The target is alpha-L-glutamate ligase from Saprospirales.

Target sequence: MNIIILSRNAALYSTQSLYKAAKERGHYVRVLDHMYCDLKMSNGELEVFYEDEVIGNFDIIIPRIGTTATSYGSAVVRQFQLMGLFSTLDHEALLRTRDKLCSLQILAANGIGVPDTIISNNSYMTPELIDELNSMPMIIKLISGTHGIGVLKADDPVAAETIIETFQRLKQRVLLQEFISEAKGADVRVFIVDNEIVGVMQRQAKEGEFRSNLHRGGHSFVVALSEEEIKVAKKAAKLMGLSVCGVDMLRSKRGPLILEVNASPGLEGIETTTNIDIASKIIQFAERNVKKRGNA

Starting minibinder: GQKEQDEVFEMMGQLISRVLYQLYQGLPVDVDEMDALRDRINRVAAKAPPSDLQMHALALIANQFVADVKRALAQ

Folding the sequences together gives this model.
């Protein structure tokens, strides 16, 4: 089959892992930078141009859309999907999961545990919001920031008030979120392909850092999931409409709490920790869906 | 003090606003300028006593924001 990997950097581990897996399985593969794809709508036809080349005769796209390219990247994915290509990532699911507020609302409304969260558009209610959340430490996140930018831990009410009011004065909306102290700086990454859990690891933050998904001296190792954790992770992926994703959860006294669902999860950490060839599972997922769809 | 806190807030505004503008416009992030502003904020904050919780929270914002941006650019 003819496969496009959408990536801004062909040298990234995940891009190379997917490229190699596809080539080893006998596919024709190109890596295209989605930011250089031009989208044309003319005479009832949709086309994609890449550096003045008309892109045609492809069956599959595998989008690797970084957080800073979500807007245009989703438009490129949408164009290819409307042209009839199978995508491992749906453009609406990408936009849904990259919207921090939207994704939390969907998960919570469907009975999936999330850390207690408050969002307000009212800049005059800072002390009341801190009291209403009733969590110290607390996490404060920029809503408008791309995934992972502007995430802060406030260890006391003075820090919390200062952070919230600073962003408010800068016209930046924030969300306030419970800090799960019993997680002790660890989270669990559940990697899902085609509704099946294909890899699980615990990530441990470096001493003095609160975010375990940062690779600044932290470490990871294989862990098992409880039946509840399995059900919650699969349900979260399904609610987001994601066939390939990373589900990040915290273990808490009240069960698993979902931090986020990642639409373009990196492969390096999970593959090196588990020794599972997840890239090949993604290619096999694409193969199954093109054969189903084409019946040719 | 308040004067130093106001100075840091102004530098913070420059730091955050410029980087967010660059990201929204699809322009390259000026990493050297970002680092320089973060470092200037830290130099002012380092002069504050440990009891100045507001000043150290401002420094926290700058340090975490820059770290987050650099991590995002490396992906």
């Amino acid at each position: 089959m003819n496969i496009i990997i959408l990536s801004r950097n062909a040298a990234l581990y995940s891009t190379q892992s997917l490229y190699k897996a596809a080539k080893e399985r006998g596919h024709y593969v190109r890596v295209l930078d989605h930011m250089y794809c031009d989208l044309k709508m003319s005479n009832g036809e949709l086309e994609v141009f890449y550096e003045d080349e008309v892109i045609g005769n492809f069956d599959i796209i595998i989008p690797r859309i970084g957080t800073t390219a979500t807007s245009y990247g989703s438009a490129v994915v949408r164009q290819f999907q409307l042209m009839g290509l199978f995508s491992t990532l749906d453009h609406e699911a990408l936009l849904r999961t990259r919207d921090k507020l939207c994704s939390l609302q969907i998960l919570a409304a469907n009975g999936i545990g999330v850390p207690d969260t408050i969002i307000s558009n009212n800049s005059y209610m800072t002390p009341e919001l801190i009291d209403e959340l009733n969590s110290m430490p607390m996490i404060i996140k920029l809503i408008s920031g791309t995934h992972g930018i502007g995430v802060l831990k406030a260890d006391d009410p003075v820090a919390a008030e200062t952070i919230i009011e600073t962003f408010q004065r800068l016209k930046q909306r924030v969300l306030l979120q419970e800090f799960i102290s019993e997680a002790k700086g660890a989270d669990v990454r559940v990697f899902i392909v085609d509704n099946e859990i294909v890899g699980v690891m615990q990530r441990q933050a470096k001493e003095g850092e609160f975010r375990s998904n940062l690779h600044r001296g932290g470490h990871s190792f294989v862990v098992a999931l409880s039946e509840e954790e399995i059900k919650v992770a699969k349900k979260a992926a399904k609610l987001m409409g994601l066939s390939v994703c990373g589900v990040d959860m915290l273990r808490s006294k009240r069960g698993p709490l979902i931090l986020e669902v990642n639409a373009s999860p990196g492969l390096e950490g999970i593959e090196t920790t588990t020794n599972i060839d997840i890239a090949s599972k993604i290619i096999q997922f694409a193969e199954r869906n093109v054969k189903k769809r084409g019946n040719a | 003090g308040q004067k130093e806190q106001d100075e840091v807030f102004e530098m913070m505004g420059q730091l955050i606003s410029r980087v967010l503008y660059q990201l929204y416009q699809g322009l390259p992030v000026d990493v050297d300028e970002m680092d320089a502003l973060r470092d200037r904020i830290n130099r002012v904050a380092a002069k504050a006593p440990p009891s100045d919780l507001q000043m150290h929270a401002l420094a926290l914002i700058a340090n975490q924001f820059v770290a987050d941006v650099k991590r995002a650019l490396a992906q």

Every structure and binding effect described here is computed, not measured.

The first design combines L20H in binder helix 1 with D68W in helix 3. L20 rests against target Q172, while D68 forms a salt bridge with target R211 and hydrogen bonds to the G150 and V151 backbone. Predicted affinity falls sharply, and the starting design remains the parent. The binder shifts, H20 only grazes target S144, and W68 lies against target H147 and I149, probably a poor exchange for the carboxylate's polar bonds.

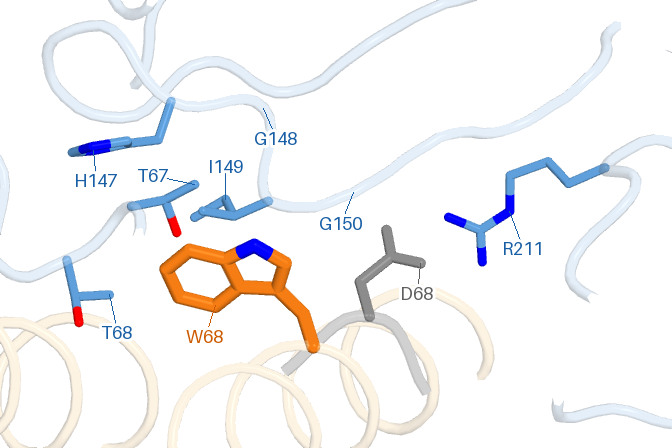
D68W, with the old side chain gray, the new one orange, and target residues including H147, I149 and R211 blue. Only one of the repeated predictions is pictured each time, with dashes for its possible hydrogen bonds; the text follows the consensus of the predictions, so the two can differ.

Next come D6E, at a helix 1 position without steady contact, and A57K, where helix 3 meets target A159 and T162. This design comes out ahead in the prediction and becomes the parent. In a shifted pose, E6 pairs with target R169 and K57 with target D156. Either salt bridge could contribute.

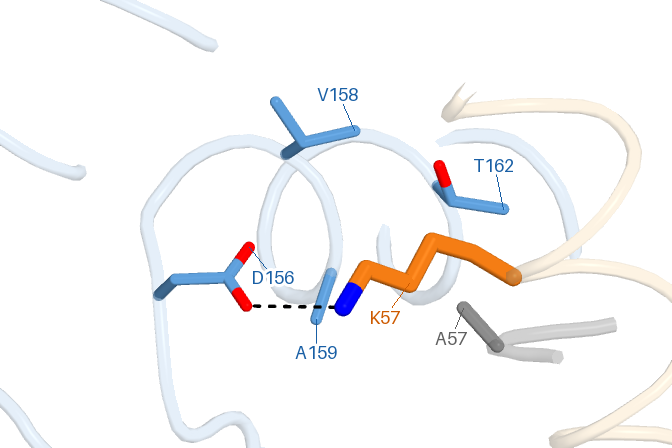
A57K beside target D156, V158, A159 and T162.

E6D, Y24D and R71P follow. E6 pairs with target R169, Y24 in helix 1 touches target T68 and S144, and R71 in helix 3 pairs with target E209. The design falls far behind in the prediction and is discarded. D6 keeps its salt bridge, but D24 scarcely reaches the target and P71 has no lasting contact. Proline may also distort the helix.

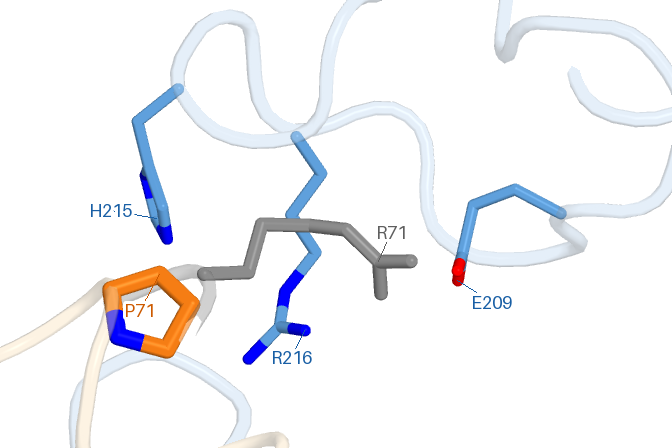
R71P near target E209, H215 and R216.

The next substitutions are S17T, Q54R and K57A. S17 in helix 1 brushes target L170, Q54 in helix 3 hydrogen-bonds to target E165, and K57 pairs with target D156. Predicted affinity rises, giving a new parent. R54 forms a salt bridge with E165, and a shift brings binder L20 against target L142 and Q172. These gains may outweigh the lost K57 bridge.

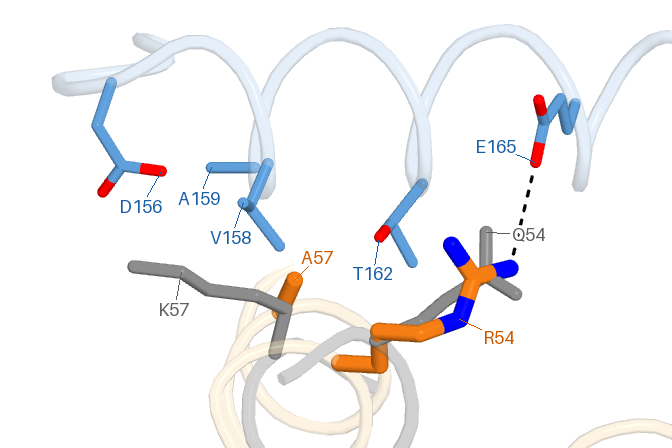
K57A and Q54R with target D156, T162 and E165.

L20Y alters that leucine, while Q64M replaces a helix 3 glutamine lying against target L152. Predicted affinity drops steeply, so neither is kept. Y20 touches target L142 and I149, and M64 touches target L152 and K153, but binder I61 and D68 lose packing contacts. The new side chains may unsettle the surrounding fit.

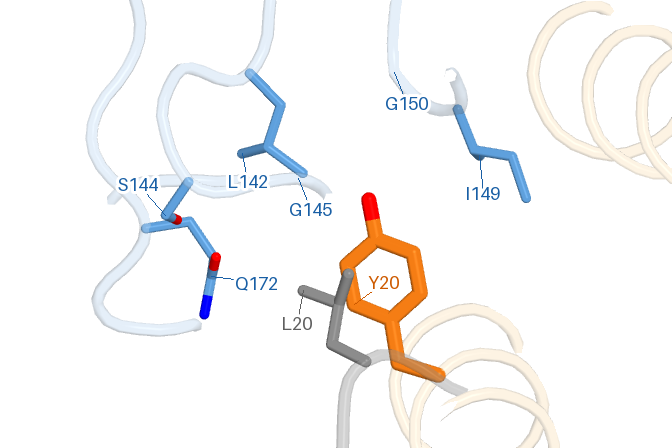
L20Y among target L142, I149 and Q172.

M11Q and Q25E change two helix 1 residues that lack steady target contacts. The prediction puts this design far ahead, and it becomes the parent. Q11 stays out of contact, while E25 hydrogen-bonds to target S71. Elsewhere, binder G13 and I16 engage target Q172, and E6 loses its salt bridge. Helix 1 may be better seated, although neither substitution can be credited alone.

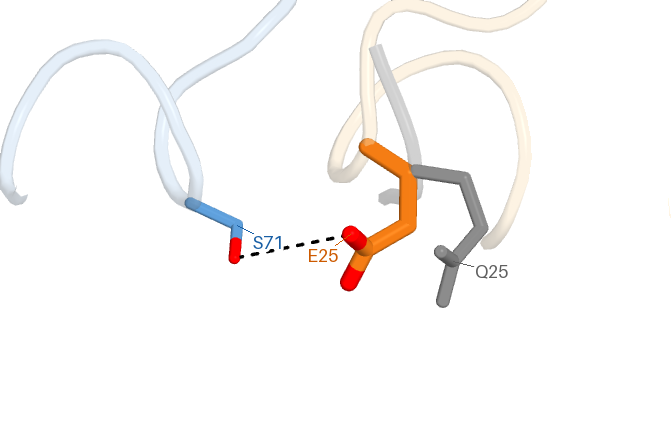
Q25E beside target S71, with the old binder laid onto the new pose.

Another design carries L23R and A74I. L23, late in helix 1, shares a backbone hydrogen bond with target A69, and A74, late in helix 3, grazes target L12. Predicted affinity holds about level, and the parent stays. I74 makes no steady contact. R23 keeps the backbone bond and adds hydrogen bonds to target T67, perhaps offset by binder A72 losing its own bond there.

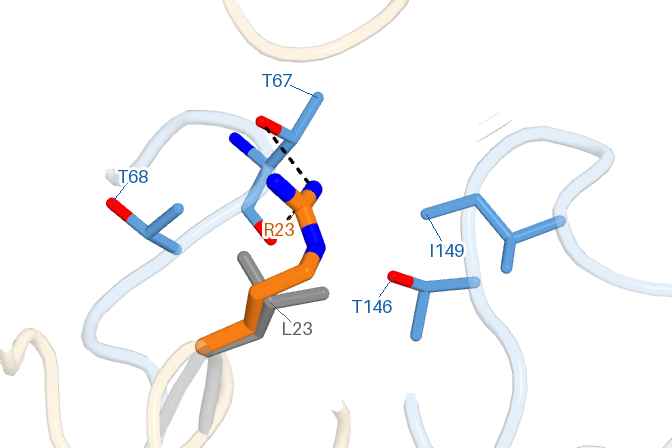
L23R with target T67, T68 and I149.

E25R, D68S and A72I are tried together. E25 bonds to target S71, D68 now pairs with target R211 and R216, and A72 in helix 3 contacts target T67. A large fall in predicted affinity rules them out. R25 still bonds to S71, but S68 cannot form salt bridges, I72 moves to target H147 and I149, and backbone bonds to target A69 and T70 disappear. Losing the acid beside two arginines is one likely cost.

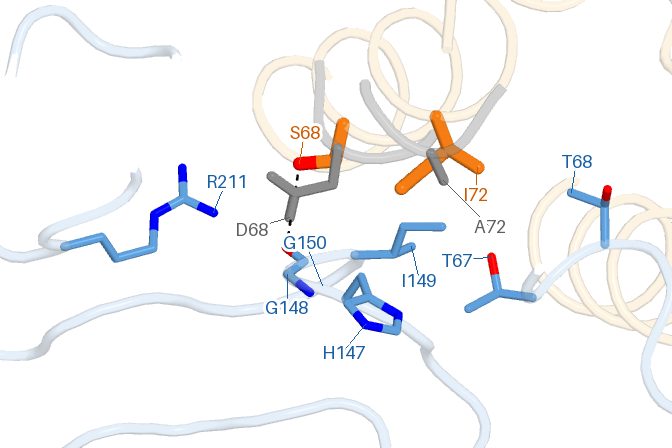
D68S and A72I near target T67, H147, I149 and R211.

F65L and A72P both lie in helix 3, where F65 sits against target L142 and I149, and A72 against target T67. This design comes out far behind in the prediction and is dropped. Both new residues only skim the target. Leucine probably covers the hydrophobic patch less well than the ring, and proline may disturb the helix end.

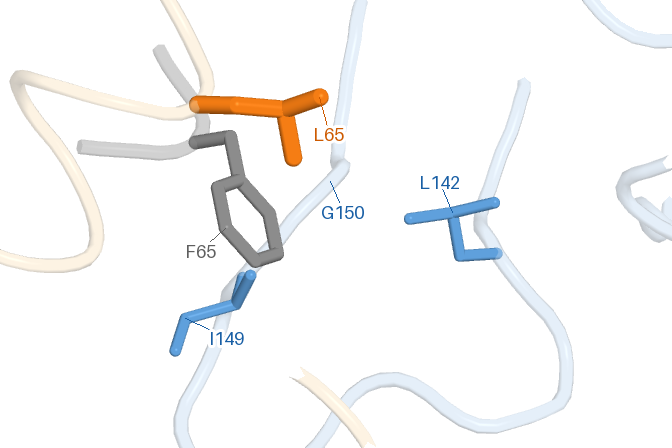
F65L facing target L142, I149 and G150.

Helix 1 then receives F9W, I16H and L23F. F9 touches target T166 and R169, I16 touches target Q172, and L23 bonds to the target A69 backbone. Predicted affinity falls greatly, leaving the parent in place. Each new ring adds contacts, yet binder G13 loses its bond to Q172 and I61 leaves target L170. The added bulk may displace better interactions.

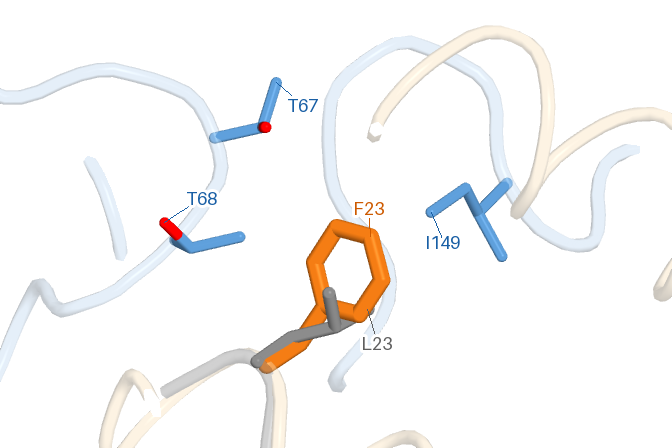
L23F beside target T67, T68 and I149.

Y24S is paired with A57Q. Y24 now lies against target T70 and S71, bonding backbone to backbone, and A57 touches target T166. The pair finishes far behind in the prediction and is not retained. Q57 reaches target T162 and I163 as well, but S24 keeps only glancing contact. The tyrosine ring may help hold the backbones together.

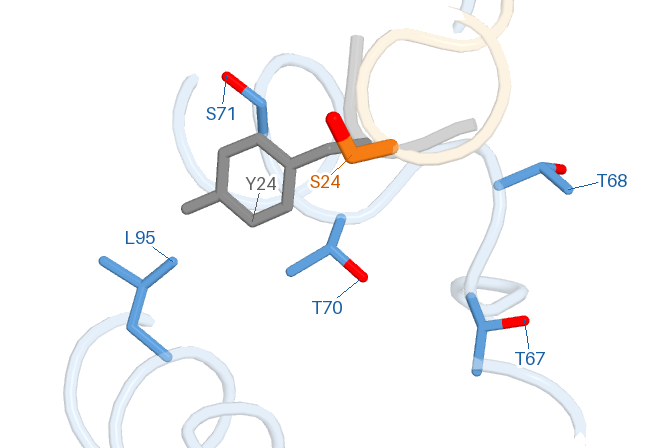
Y24S near target T68, T70, S71 and L95.

In helix 3, L60F changes a residue resting on target L152, and L73H one that brushes target T68. Predicted affinity falls, and the parent stands. F60 adds target I163, while H73 has no stable contact. Binder I61 loses L152 and A72 loses its bond to target T67, which may explain the decline.

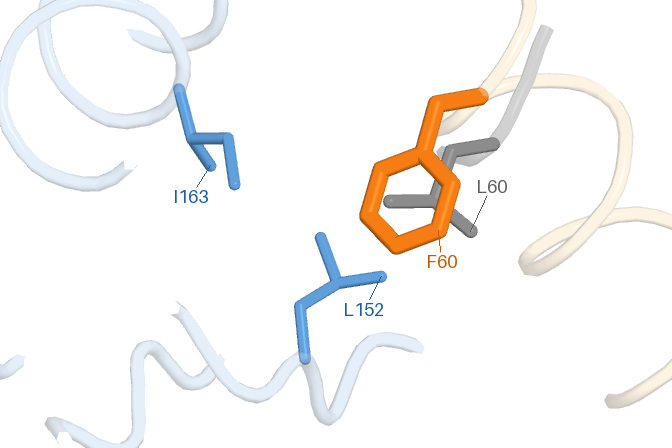
L60F with target L152 and I163.

L60Y revisits the contact with target L152, alongside R71T, whose arginine touches target H215 near the like charges of R211 and R216. The prediction is roughly a tie, so the parent is kept. Y60 adds target I163 and a hydrogen bond to the K153 backbone, and T71 retains H215 without the repulsion. The contacts do not explain why no gain follows.

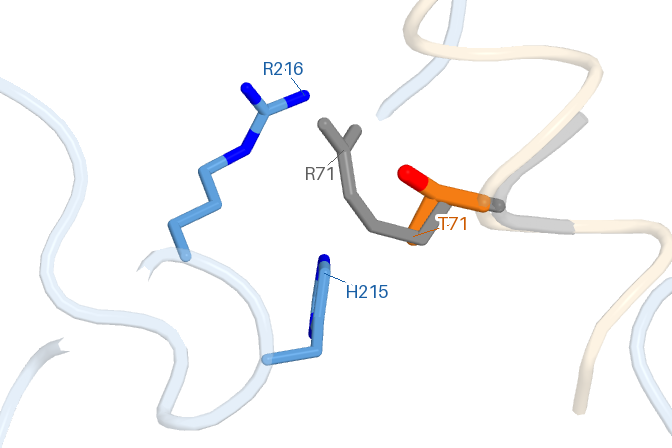
R71T beside target H215 and R216.

T17S, R54Q and L60E come next. T17 hydrogen-bonds to target Q172, R54 now sits near the positive target R169, and L60 touches target L152. Predicted affinity is essentially unchanged, and none is carried forward. S17 and E60 preserve their contacts. Q54 hydrogen-bonds to R169, a benefit possibly cancelled as D68 loses its bridge to target R211.

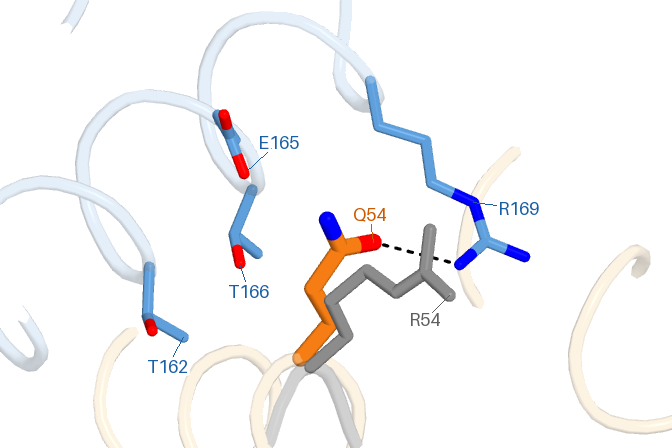
R54Q among target T162, E165, T166 and R169.

The best design overall carries D6E, M11Q, S17T, Q25E and Q54R, and comes out far ahead of the start in the prediction.

Final sequence: GQKEQEEVFEQMGQLITRVLYQLYEGLPVDVDEMDALRDRINRVAAKAPPSDLRMHALALIANQFVADVKRALAQ

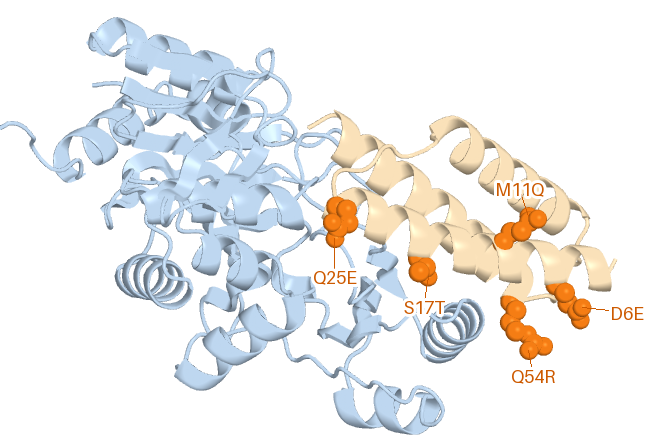
The final complex, with the target pale blue, the binder pale orange, and side chains that differ from the start as orange spheres.

The predictions favor a hydrophobic face on binder helix 3, with I61 against target L152, T166, F167 and L170, and aromatic F65 against target L142 and I149. Beside it, they favor an acid at position 68 for target R211 and R216. On helix 1, F9 covers target T166 and R169, and a small hydroxyl side chain at 17 bonds to target Q172. Binder residues 23 to 25 hydrogen-bond along target A69 to S71, in the best design with tyrosine at 24 and glutamate at 25. Positions 54 and 60 appear more tolerant.

Because the substitutions came in groups, the warnings are inferences: avoid proline in helix 3, loss of the acid at 68, smaller residues at 24 or 65, and rings at 20. Extra contacts bring little predicted benefit when they displace existing ones.